Engineer: The surface in question is a stretch of strands and loops on bacterial large ribosomal subunit protein bL21, covered by a 74-residue minibinder.

The target is: MYAIVTTGGKQYKVAKGDIIDVEKLDVQPGDKVKLDVILLNDGKKTVVDADALSKKKVTCEVVDQFKGEKVTVFKFKKRKRYHRTRGHRQNLTRLQVSNMPTTRSAAAKTASTEDAPAE

The starting binder is: PNYYEPGMSVAARERMMQRELRDFLLREIDRAINERASKRAIYRLRDMLKAYMRQYPPTRYVIEALRRLERRAQ

Analyst: That surface mixes hydrophobic, polar and charged side chains. All structures and outcomes here come from computation, not from experiment.

Engineer: Each step mutates the running best, initially the starting binder. True or false: P1G/F24Y would favor binding.

Analyst: False; it is predicted to disfavor binding greatly. Binder P1 grazes target D18, while binder F24 rests on target Y2, I4 and L39. The variant has no reliable placement. A hydroxyl may suit that hydrophobic patch poorly, or glycine may loosen the terminus, but the two mutations cannot be separated.

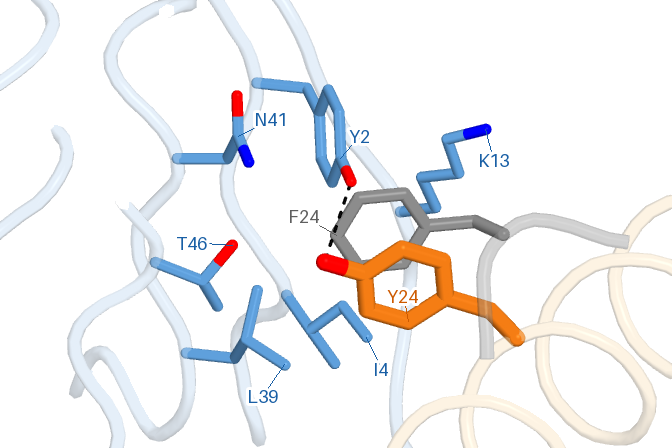
F24Y near target Y2, I4 and L39, with the old side chain gray, the new one orange and target residues blue. Only one of the repeated predictions is pictured each time, with dashes for its possible hydrogen bonds; the discussion ignores those that don't recur across predictions.

Engineer: Is Y52H deleterious to binding?

Analyst: No, it is predicted to be neutral. Either ring, on helix 2, only brushes target Q11. Elsewhere, new polar contacts with target E69, K10 and Q11 may offset binder Y3 losing target K13 and I20. The starting design stays.

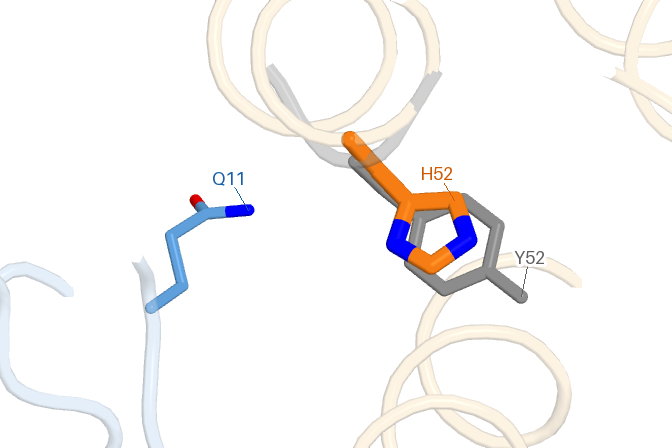
Y52H beside target Q11.

Engineer: Rate R13V as a modification to the binder.

Analyst: Very harmful, by prediction. Binder R13, on helix 1, sits near the like charge of target R94, so removing it looks attractive, yet the valine variant finds no dependable fit. The contacts don't explain this, though valine's poor helix propensity might contribute.

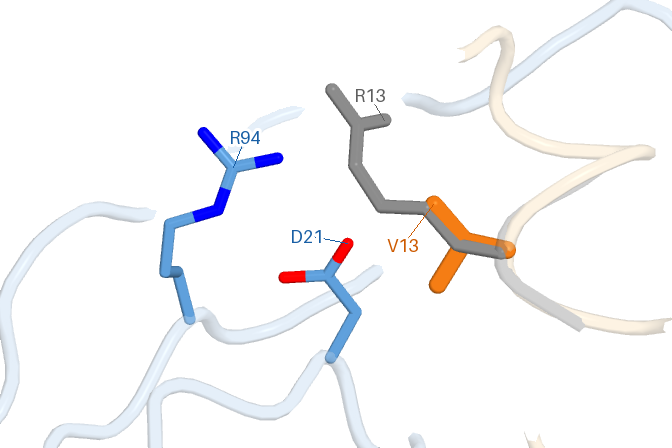
R13V laid onto the earlier pose, with target D21 and R94.

Engineer: True or false: R40K would cost the binder some binding.

Analyst: False; predicted binding is retained. On helix 2, arginine forms salt bridges with target D49 and D51, and lysine keeps the one to D49. Preserving the positive charge may be enough. The mutation is not kept.

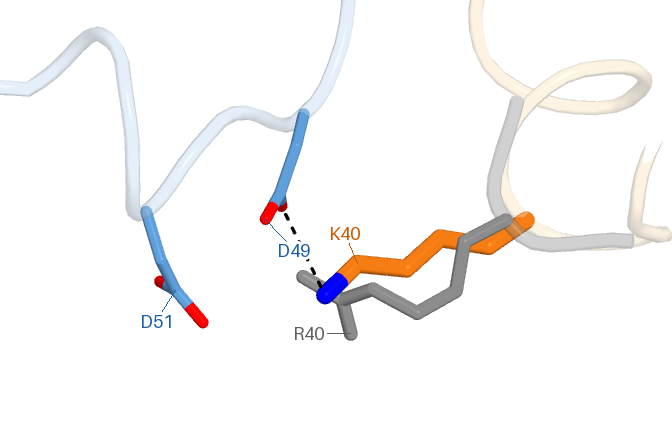
R40K with target D49 and D51.

Engineer: Say what L45S does to the interaction.

Analyst: It loosens the modelled interaction drastically. Binder L45, on helix 2, has no consistent target contact, yet with serine the complex becomes uncertain. Perhaps a small polar residue undermines the hydrophobic packing that positions the helices.

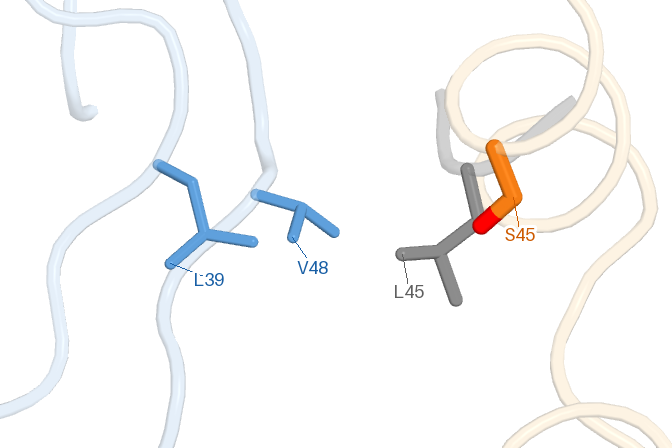
L45S near target L39 and V48.

Engineer: Real talk, is A51T bad news for binding?

Analyst: No, the prediction is neutral news. Alanine on helix 2 skims target Q11, and threonine packs against it. That gain may be cancelled as binder Y3 loses target K13 and I20, and binder R40 loses its bridge to target D49. The starting design remains.

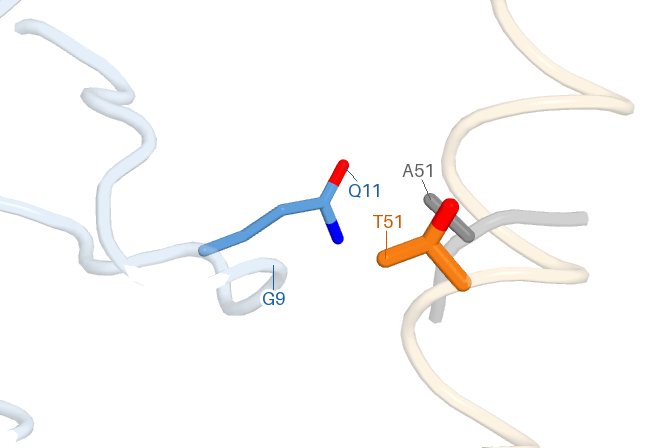
A51T with target G9 and Q11.

Engineer: True or false: relative to the running best, N2P would favor binding.

Analyst: True, predicted binding improves, and N2P is carried forward. Asparagine in the binder's opening loop has no stable contact, whereas proline grazes target D18. Binder Y3 loses target K13 and I20, so contacts hardly explain the gain. Proline may help by stiffening the loop.

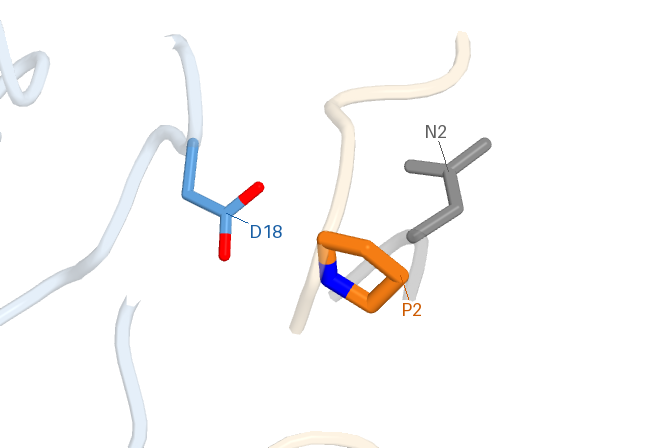
N2P beside target D18.

Engineer: Is P1M deleterious?

Analyst: Yes, it is predicted to be severely so. Binder P1 now lightly touches target K13, D18, I19 and I20, and with methionine no trustworthy arrangement emerges. Such faint contacts don't account for so large a loss, though proline's rigidity may matter.

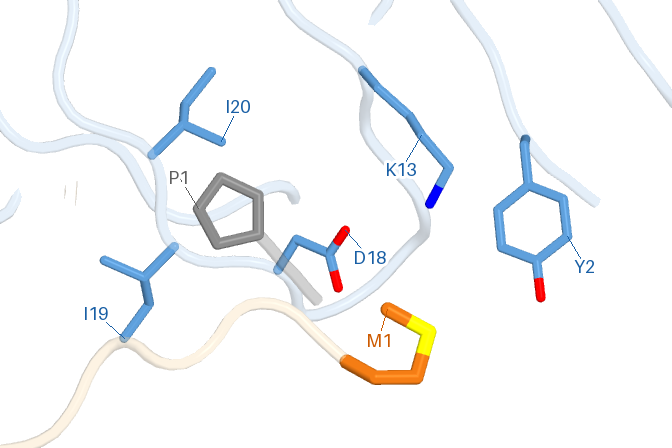
P1M laid onto the earlier pose, near target K13, D18, I19 and I20.

Engineer: How would you rate L21E?

Analyst: Most likely very harmful to predicted binding. From helix 1, leucine packs against target I4 and Q11, while the glutamate variant cannot be placed with confidence. Burying a charge against isoleucine probably costs too much in lost hydration.

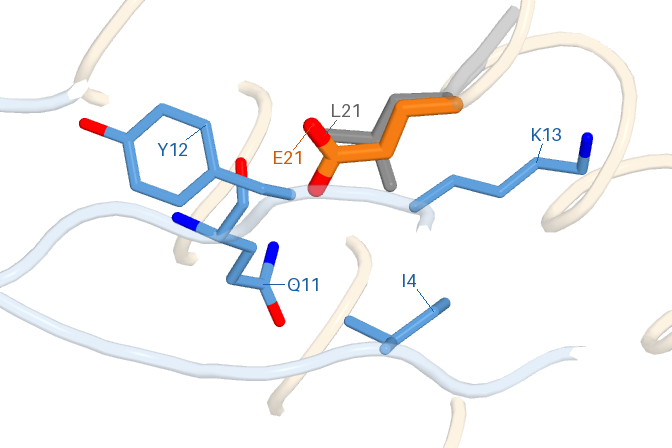
L21E laid onto the earlier pose, with target I4, Q11, Y12 and K13.

Engineer: True or false: R31K would cost some binding.

Analyst: True, some computed binding is lost. Arginine on helix 1 hydrogen bonds to target T46, whereas lysine merely brushes target N41 and T46. The charge is unchanged, so arginine's reach and bonding geometry probably matter. Binder R44 gains packing on target I38, but the running best stays.

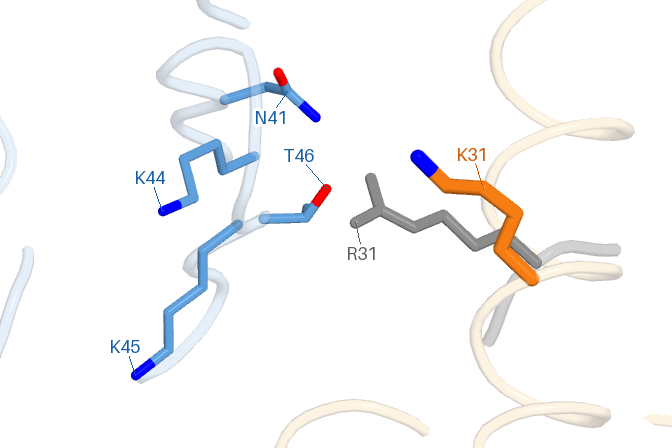
R31K near target N41 and T46.

Engineer: What does L45M/Y52H do to the interaction?

Analyst: It tightens the predicted interaction greatly, and both mutations join N2P in the running best. Binder L45 lightly touches target L39 and V48, and methionine also reaches target T46. Binder position 52 still only grazes target Q11. Elsewhere, binder L21 gains packing on target K13, and binder E28 on target L39. Meanwhile binder R44, M48 and A51 lose contacts with target I38, I4 and Q11, respectively.

Y52H alone is neutral on the starting design, which hints that flexible, hydrophobic methionine helps. Neither mutation is isolated on this background, though, so the credit belongs to the pair.

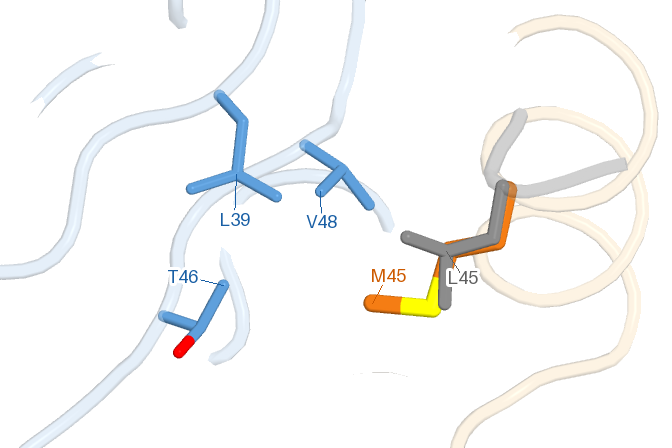
L45M with target L39, T46 and V48.

Engineer: Real talk, is R40K bad news on this background?

Analyst: No, it's neutral news in the prediction. Binder R40 now only skims target D49, and lysine makes a salt bridge with it. Such bridges often add little where water competes for the charges, which may apply here. Arginine stays.

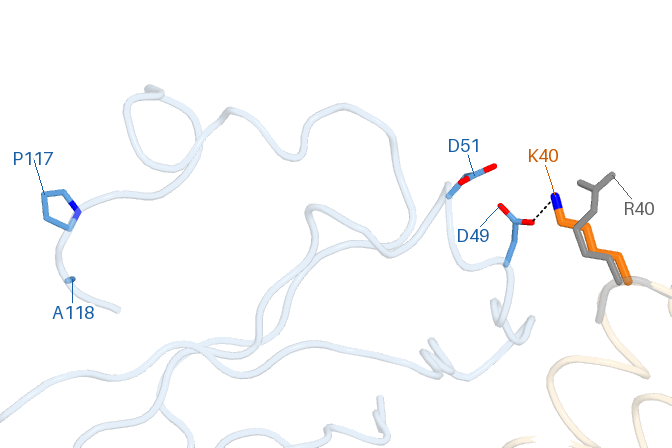
R40K near target D49, D51, P117 and A118.

Engineer: True or false: M48L would favor binding.

Analyst: False; binding is expected to be about the same. Both residues, on helix 2, pack against target I38 and L39 and hydrogen bond through their backbone to target Q11. Leucine gives up target V48 and binder R44 loses target A50, while binder M45 settles onto target L39. Either hydrophobic side chain seems adequate, and methionine stays.

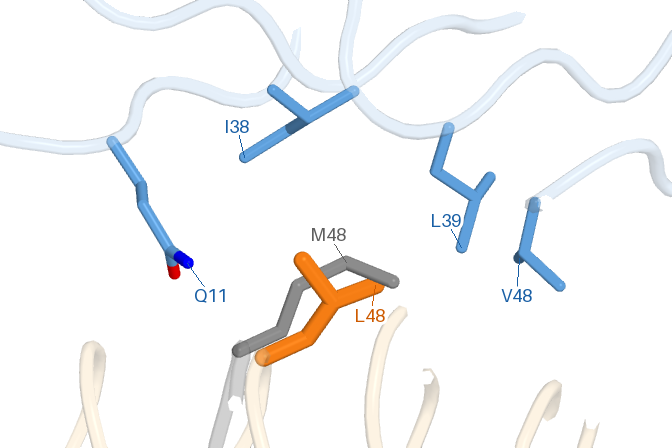
M48L with target Q11, I38, L39 and V48.

Engineer: Is R44W deleterious to binding?

Analyst: Yes, strongly deleterious as modelled. Arginine on helix 2 hydrogen bonds to the backbone of target V48 and lies against target V48 and A50. Tryptophan leaves no credible bound arrangement, perhaps because a rigid, bulky ring cannot reproduce that slender chain and polar tip.

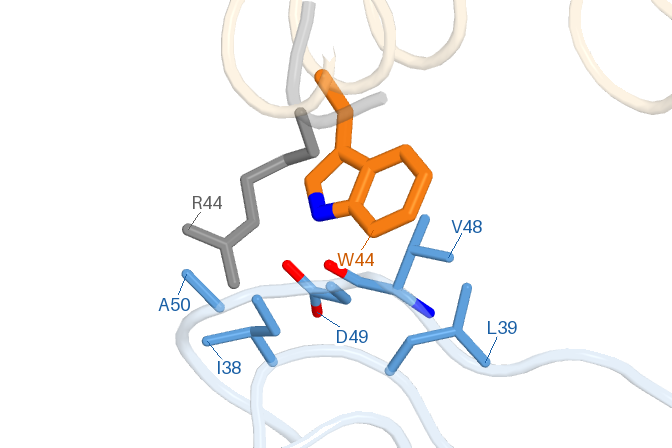
R44W near target I38, V48 and A50.

Engineer: Rate A51Y as a modification.

Analyst: Beneficial, the predictions suggest, and it is carried forward. Alanine only brushes target Q11, whereas tyrosine packs against target G9 and Q11 and hydrogen bonds to the G9 backbone. Glycine has no side chain, which plausibly leaves room for the ring.

The binder also shifts. Its V10 gains packing on target D21, its E14 bridges to target K10, and its Q18 bonds to the backbone of target Q11. Its R13 is no longer close to target R94, while its M17 and L21 lose target Y12 and K13, respectively. The benefit may therefore be spread across the interface.

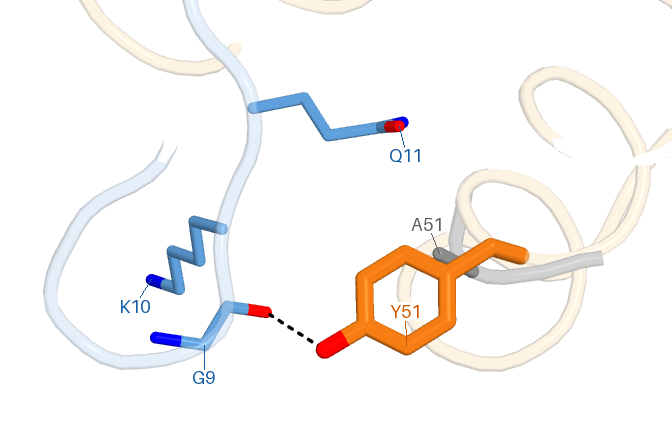
A51Y with target G9, K10 and Q11.

Engineer: True or false: L25V would cost some binding.

Analyst: True, the predicted loss is large. Leucine on helix 1 rests against target I4, and the valine variant has no convincing placement. Valine is still hydrophobic, but it may be too short to reach, and its branching near the backbone may weaken the helix.

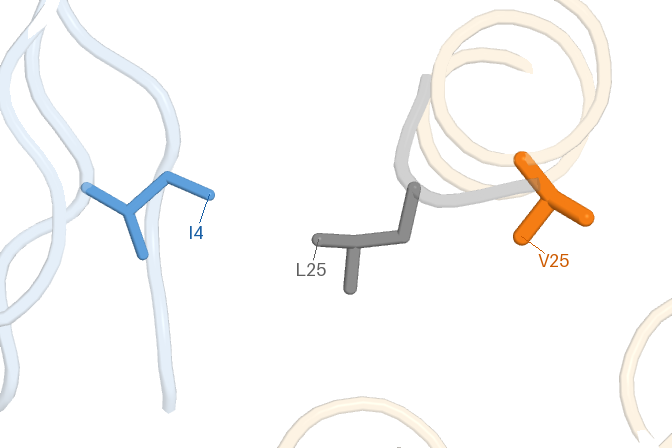
L25V laid onto the earlier pose, beside target I4.

Engineer: Which design is best overall?

Analyst: The one carrying N2P/L45M/A51Y/Y52H. It is predicted to bind far better than the start, and its interface is modelled with confidence.

Its sequence is: PPYYEPGMSVAARERMMQRELRDFLLREIDRAINERASKRAIYRMRDMLKYHMRQYPPTRYVIEALRRLERRAQ

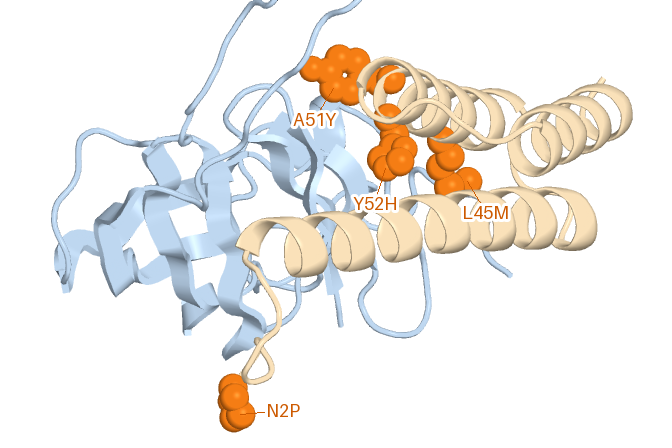
The whole final complex, with the target pale blue, the binder pale orange and side chains that differ from the start as orange spheres.

Engineer: So what does this target want from a binder?

Analyst: The predictions favor a hydrophobic center over target Y2, I4, I38, L39 and V48. The binder supplies it with L21, F24 and L25 on helix 1, and with M45 and either methionine or leucine at 48 on helix 2.

Around that center, they favor tyrosine at binder position 51 against target G9 and Q11, arginines at binder positions 13, 31 and 44, and prolines at 1 and 2. In the final model, binder R13 bonds to the backbone of target I19, binder E14 pairs with target K10, and binder E28 bonds to target T46. The backbone of binder V10 and A11 engages target E69. Binder position 40 accepts arginine or lysine.

They disfavor glutamate at binder position 21, serine at 45, valine at 13 or 25, tryptophan at 44, lysine at 31, methionine at 1, and the P1G/F24Y pair. Even conservative swaps, or changes at positions with little target contact, can carry a large predicted cost.